Changes to a nanobody modelled against Vts1p

The target was Vts1p from Saccharomyces cerevisiae, with the sequence: GSNVFNNTITHPNAGPTSATSTSTSSNGNTPLSSNSSMNPKSLTDPKLLKNIPMWLKSLRLHKYSDALSGTPWIELIYLDDETLEKKGVLALGARRKLLKAFGIVIDYKERDLIDRSAY

The starting nanobody, numbered sequentially rather than by an antibody scheme, was: QVQLVESGGGSVQAGGSLRLSCAASGKTDSIMVMGWFRQAPGKEREGVAALRVIVGRTYYADSVKGRFTVSLDNAKNTVYLQMNSLKPEDTALYYCAASSRNLKTPLSPGGYAYWGQGTQVTVSA

In silico complex, binder last:
Amino acid sequence: GSNVFNNTITHPNAGPTSATSTSTSSNGNTPLSSNSSMNPKSLTDPKLLKNIPMWLKSLRLHKYSDALSGTPWIELIYLDDETLEKKGVLALGARRKLLKAFGIVIDYKERDLIDRSAY
Amino acid sequence: QVQLVESGGGSVQAGGSLRLSCAASGKTDSIMVMGWFRQAPGKEREGVAALRVIVGRTYYADSVKGRFTVSLDNAKNTVYLQMNSLKPEDTALYYCAASSRNLKTPLSPGGYAYWGQGTQVTVSA
Repeated sequence: GSNVFNNTITHPNAGPTSATSTSTSSNGNTPLSSNSSMNPKSLTDPKLLKNIPMWLKSLRLHKYSDALSGTPWIELIYLDDETLEKKGVLALGARRKLLKAFGIVIDYKERDLIDRSAY
Repeated sequence: QVQLVESGGGSVQAGGSLRLSCAASGKTDSIMVMGWFRQAPGKEREGVAALRVIVGRTYYADSVKGRFTVSLDNAKNTVYLQMNSLKPEDTALYYCAASSRNLKTPLSPGGYAYWGQGTQVTVSA
């Protein structure tokens, strides 16, 4: 495709999130809101970061909870593709989604935007 | 697999400017971090600048802050390094690198799986 380095996050800045979204789902269902699973506010919610099974559920990846929930979020976000596969995340699409979500959490952590209660 | 091709190197007088380009091809939608590294004769390869692809956050070695700028052109699948106020100490072979990992230390060469062939930058006094 023409856009190799796609920005797949909706709005990482502090500005208001638009209620309008353009997306296509694999089943033809279209999410109509900005509360998609890749929302930085949702991904960095301290209650979710301290509860990896629920964090994964917000991404529709909770089938991988047994594989991943033993790793605290602050370590989890730096796992690589090979380690995710070895832990049992065998679907490439799932690993790519996780790595993108990790990137958002890493950005917020580096900017000191994650509430202290997550730590 | 990802292939990286650098261009834009050359010779320039101190105080001059050069713009390096790194064209990426292959499975480039898997790239999470891009970096520029350099190696002078007799020295270890060192990180110069890096960029997290998803969020656009940039990193610079202290020795180049304020003089070099890394940027991304999504439409052309190309990362640039704009090098201004060049010094003889910037003379080195410059490499583009990419990782499919969210690297903890983007300026460290460890973790980068894909490397270009390098492009020479020579800065005369």

All structures described here, and all gains, losses and ties in binding, are computational estimates rather than measurements.

Round 1 changed N to H at position 102, in CDR3. The asparagine had hydrogen-bonded to the backbone of target L99 and rested against target I106. Modelled in the complex, the variant appeared to be a stronger binder, and it became the parent sequence. H102 kept both contacts and also reached target G103, packing against it and bonding to its backbone. The pose shifted, and binder I54 met target N7. The ring probably covered this stretch of helix better while still offering polar atoms.

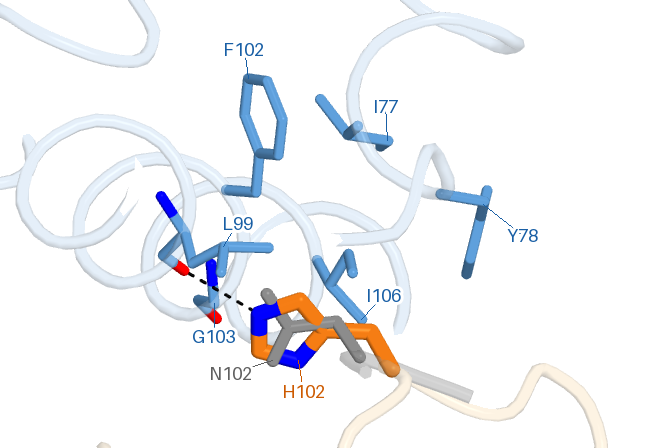
N to H at position 102 near target L99, G103 and I106, with the old side chain gray, the new one orange and target residues blue. Each close-up shows one of several predicted models, with close polar atoms joined by dashes; some don't hold up in repeat predictions, and the text doesn't count them.

Round 2 changed L to V at position 103, a CDR3 residue with no persistent target contact. With this change, the binder was predicted to hold the target less firmly, and the parent sequence was kept. V103 only grazed target Y78, so the contacts offered little explanation.

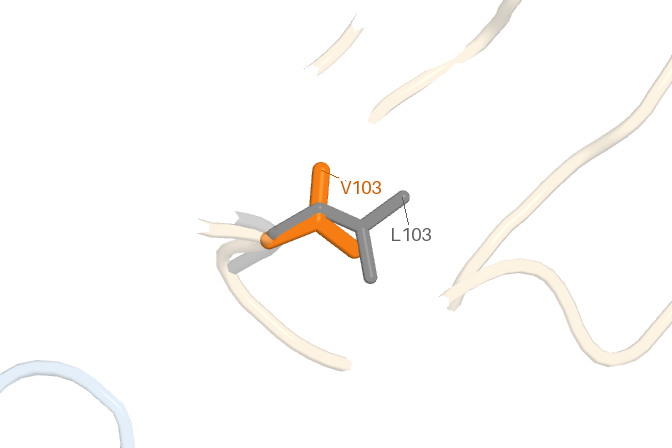
L to V at position 103, with no target residue near enough to be shown.

Round 3 changed D to G at position 29, in CDR1. The aspartate had formed a salt bridge with target R96 and a backbone hydrogen bond to target N7. The change produced looser computed binding and was discarded. G29 merely brushed target N3, V4, N7 and R96. Losing the charge pair and making the loop more flexible probably outweighed a new hydrogen bond from binder N74 to target T8.

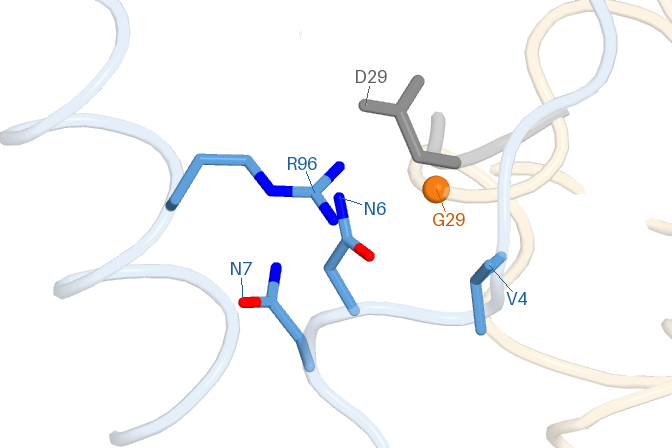
D to G at position 29, with target V4, N6, N7 and R96.

Round 4 changed Y to W at position 59, in CDR2, where the tyrosine had lain against target E110 and hydrogen-bonded to it. Predicted affinity was far lower than for the parent sequence, which was retained. W59 scarcely reached E110, the pose moved, and binder N74 lost its packing against target F5. The larger ring may have been hard to accommodate beside the glutamate.

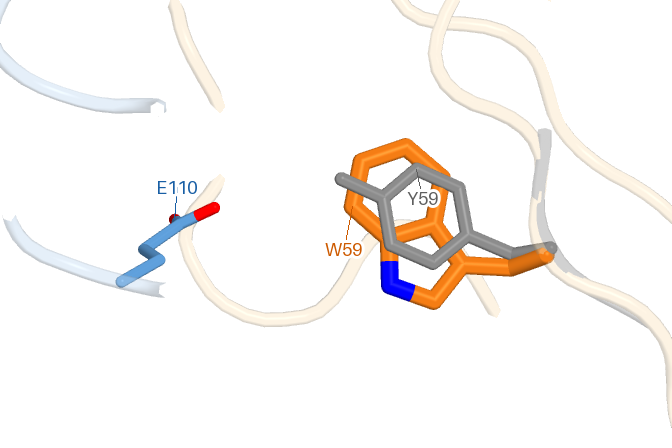
Y to W at position 59 beside target E110, with the old binder superimposed on the new pose.

Round 5 changed K to Y at position 104, in CDR3. The lysine had rested against target Y78. The change seemed highly unfavorable to binding in the model and was not kept. Y104 still lay against Y78, and binder N74 gained a hydrogen bond to the backbone of target F5. The contacts therefore did not explain the loss, although the lysine's charge or flexibility may have mattered.

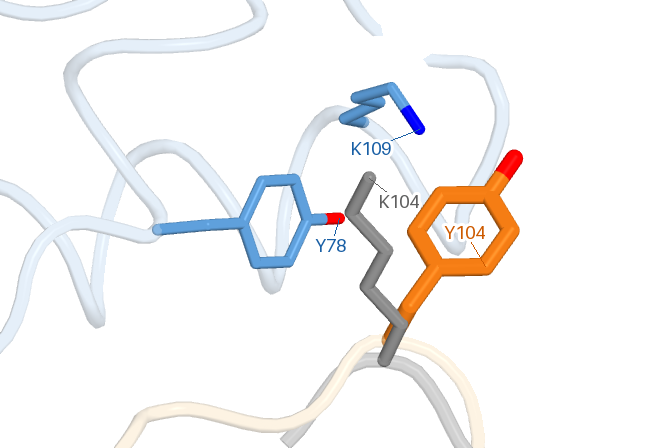
K to Y at position 104, with target Y78 and K109.

Round 6 changed I to E at position 54, in CDR2. The isoleucine had packed against target N7, I9 and K100, and its backbone had hydrogen-bonded to that of I9. Computed binding went down, and the parent sequence stood. In a shifted pose, E54 retained only the packing against K100 and formed no salt bridge with it. The site seemingly needed a nonpolar group more than an opposite charge.

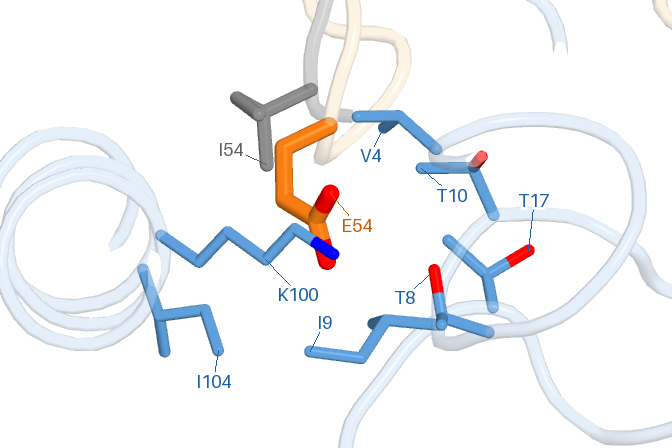
I to E at position 54, among target residues including V4, I9, K100 and I104.

Round 7 combined S to T at position 30, in CDR1, with T to R at position 105, in CDR3. Neither original residue had made lasting contact with the target. The modelled variant appeared to be a stronger binder and became the parent sequence. Neither new residue made lasting contact either, but framework N77 of the binder gained a hydrogen bond to the backbone of target S2. The effect was presumably indirect and could not be assigned to either change alone.

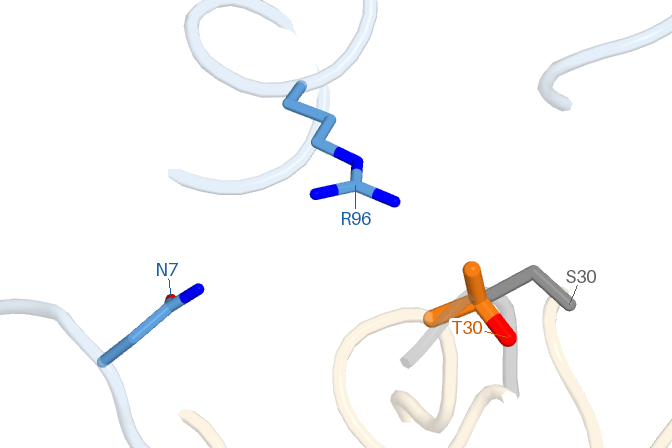
S to T at position 30, with target N7 and R96.

Round 8 changed H back to N at position 102. The histidine had bonded to the backbones of target L99 and G103 and packed against target F102, G103 and I106. With asparagine, the binder was expected to hold the target much less firmly, so histidine stayed. Only the L99 bond and the I106 contact survived, the pose shifted, and binder I31 left target F5. As in round 1, the ring's wider coverage of the helix was the likely difference.

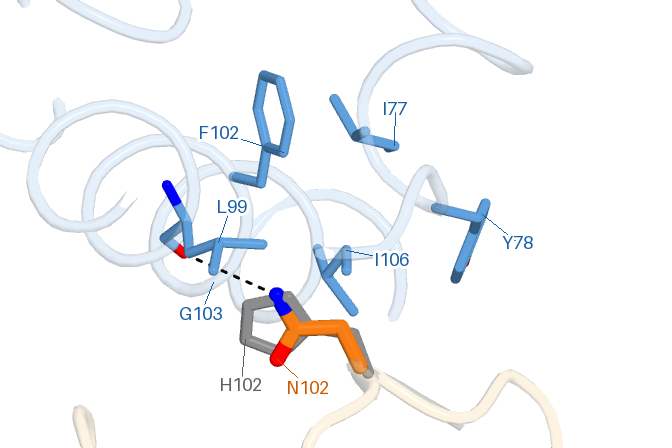
H to N at position 102, with target L99, F102, G103 and I106.

Round 9 changed K to D at position 104, again replacing the lysine that lay against target Y78. This produced much looser predicted binding and was discarded. D104 still touched Y78, though the pose changed. Since tyrosine had also fared badly, contact with Y78 was apparently not enough, and a long, positively charged side chain seemed to be preferred.

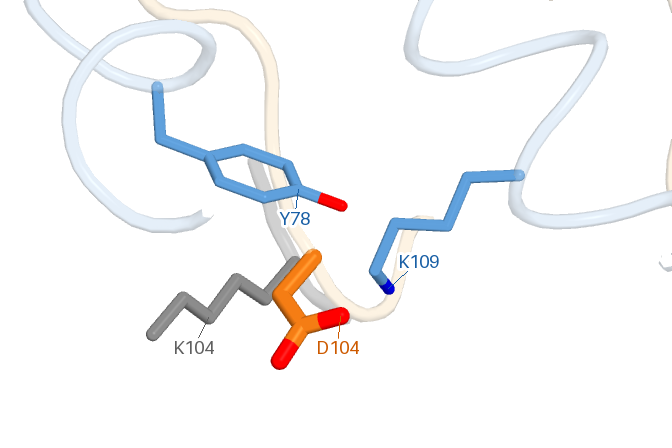
K to D at position 104, with target Y78 and K109.

Round 10 changed V to Q at position 53, in CDR2. The valine had packed against target F5 and N6. Computed affinity was lower than for the parent sequence, which remained in place. Q53 had no stable target contact, and the pose shifted. Binder I31 lost target F5, and binder N77 lost its bonds to the backbones of target S2 and V4. A longer, polar side chain probably unsettled the nonpolar seat of F5, and the target's N-terminal segment with it.

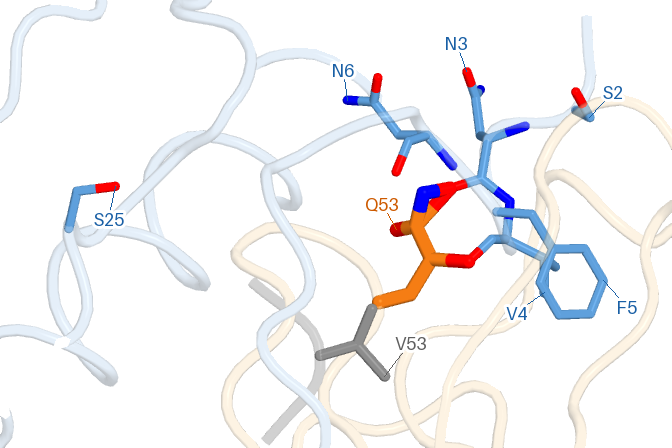
V to Q at position 53, beside target residues S2 to N6.

Round 11 changed I to T at position 31, a CDR1 residue that had packed against target F5. The change appeared unfavorable to modelled binding and was dropped. T31 still touched F5, so the cost may have come from placing a hydroxyl group beside the aromatic ring.

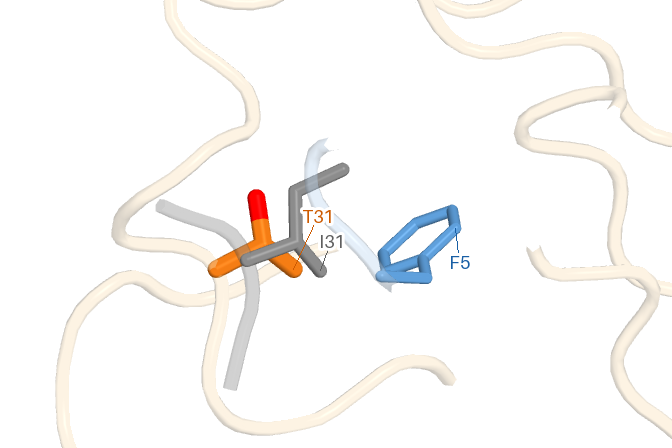
I to T at position 31, next to target F5.

Round 12 changed L to Q at position 103, where the leucine had only skimmed target Y78. Predicted binding fell sharply, and the parent sequence was kept. Q103 touched Y78 just as lightly, but the pose moved and binder I31 and V79 both lost target F5. Taken with round 2, this suggested that leucine helped shape CDR3 in a way that neither a shorter nor a polar residue could.

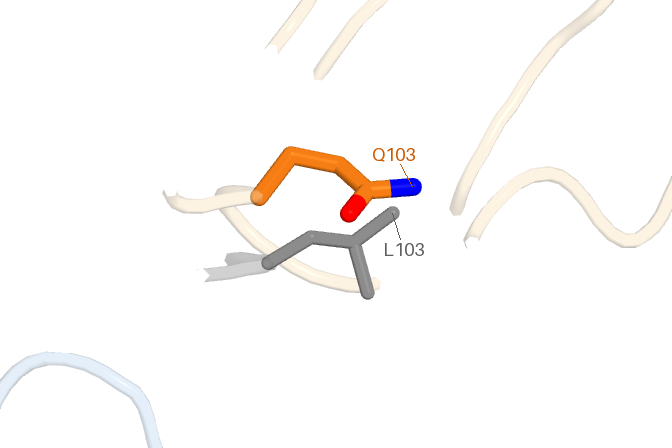
L to Q at position 103, with no target residue within drawing range.

Round 13 changed Y to K at position 59. The tyrosine had been hydrogen-bonded to target E110. In the modelled complex the variant appeared to bind more strongly, and it became the parent sequence. K59 made no persistent target contact, so the hydrogen bond was evidently dispensable and the contacts did not account for the gain. A flexible, positive side chain may have suited the surroundings of E110 better than either tyrosine or the bulkier tryptophan.

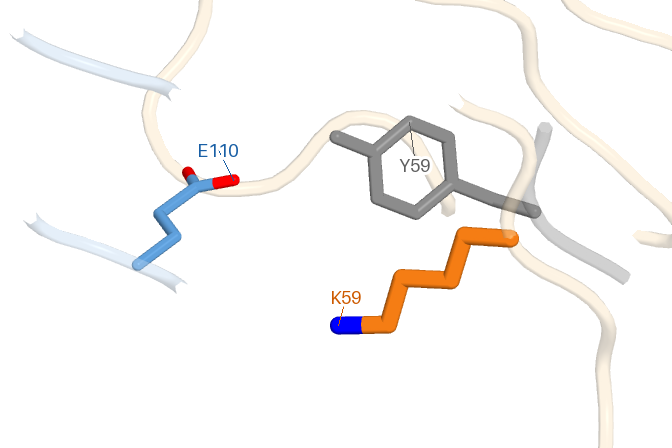
Y to K at position 59, with target E110.

Round 14 changed M to F at position 32, in CDR1, where the methionine had rested on target L99. The binder was predicted to hold the target about as firmly as before, and the parent sequence was retained. F32 also rested on L99, suggesting that either nonpolar residue could serve. Elsewhere, binder A24 and T28 gained target F5 and binder D29 formed a backbone hydrogen bond with target V4, while binder T28 and N77 stopped packing against V4.

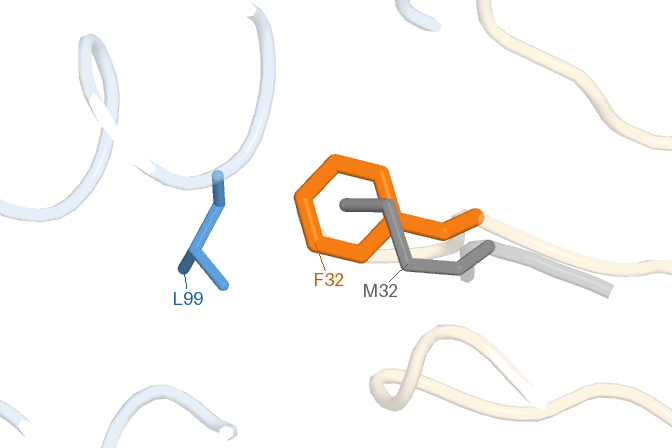
M to F at position 32, against target L99.

Round 15 combined D to N at position 29 with R to L at position 57, in CDR2. D29 had formed a salt bridge with target R96. R57 had formed one with target D107 while lying against the like-charged target R111. Together the changes produced looser computed binding and were discarded. N29 made a backbone hydrogen bond with target V4, and L57 packed against target E110 and R111. The pose shifted, with binder A24, R52 and V53 gaining contacts and binder T28 and N77 losing their packing on target V4. Losing the salt bridges probably outweighed any relief of repulsion, although the two changes could not be separated.

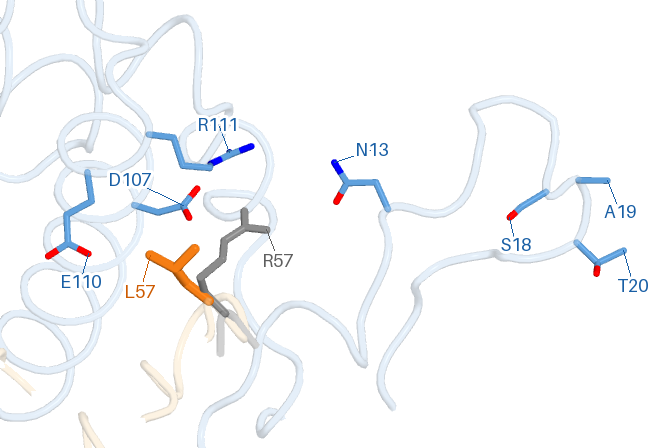
R to L at position 57, with target D107, E110 and R111.

Round 16 changed I to V at position 31, where the isoleucine by then only grazed target V4. Predicted affinity was similar to that of the parent sequence, which was kept. V31 packed against target F5, and the neighboring contacts rearranged as in round 14. Valine resembles threonine in shape, so polarity rather than size was the likelier cause of the loss in round 11.

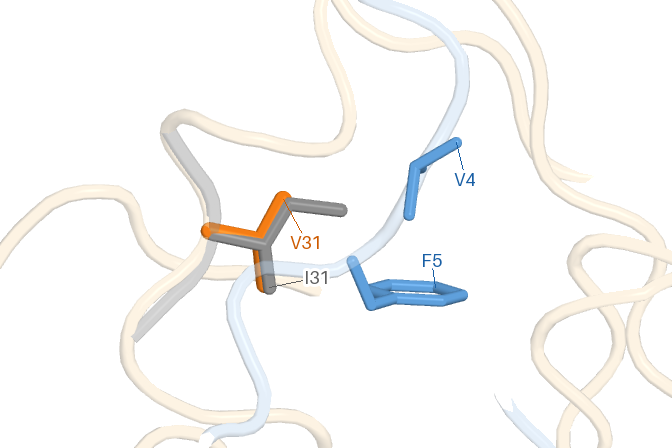
I to V at position 31, with target V4 and F5.

The best design overall came from round 13 and carried T30, K59, H102 and R105. It was predicted to bind far better than the starting nanobody, with a confidently modelled interface. Its sequence was: QVQLVESGGGSVQAGGSLRLSCAASGKTDTIMVMGWFRQAPGKEREGVAALRVIVGRTKYADSVKGRFTVSLDNAKNTVYLQMNSLKPEDTALYYCAASSRHLKRPLSPGGYAYWGQGTQVTVSA

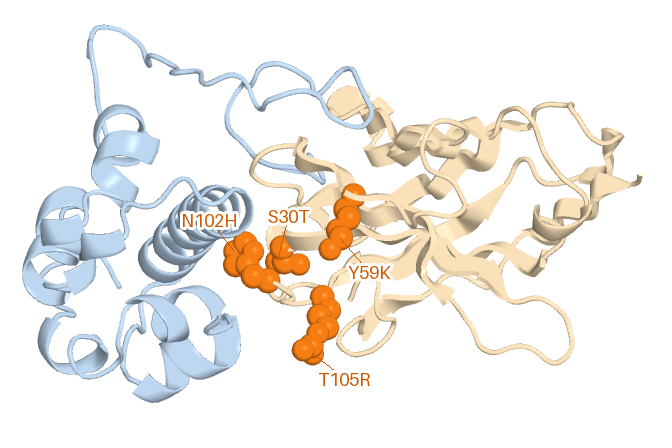
The whole final complex, with the target pale blue, the binder pale orange and side chains that differ from the start as orange spheres.

Overall, the predictions favored a binder that gripped both the target's N-terminal segment and its helical face. Target F5 was surrounded by binder M34, V53, L72, N74 and V79, while binder T28 and N77 held target V4. On the helix, the models favored histidine at binder position 102 for the backbone of target L99 and G103, and nonpolar residues at binder positions 32 and 54 against target L99 and K100. Binder D29, R52 and R57 formed salt bridges with target R96, E110 and D107, respectively, although only position 29 was tested alone. Lysine was preferred at binder position 104, against target Y78, and at 59, and leucine at 103, though the latter two made no lasting contact. The predictions argued against polar side chains at binder positions 31, 53, 54 and 103, tryptophan at 59, and removal of the charge at 29 or 104.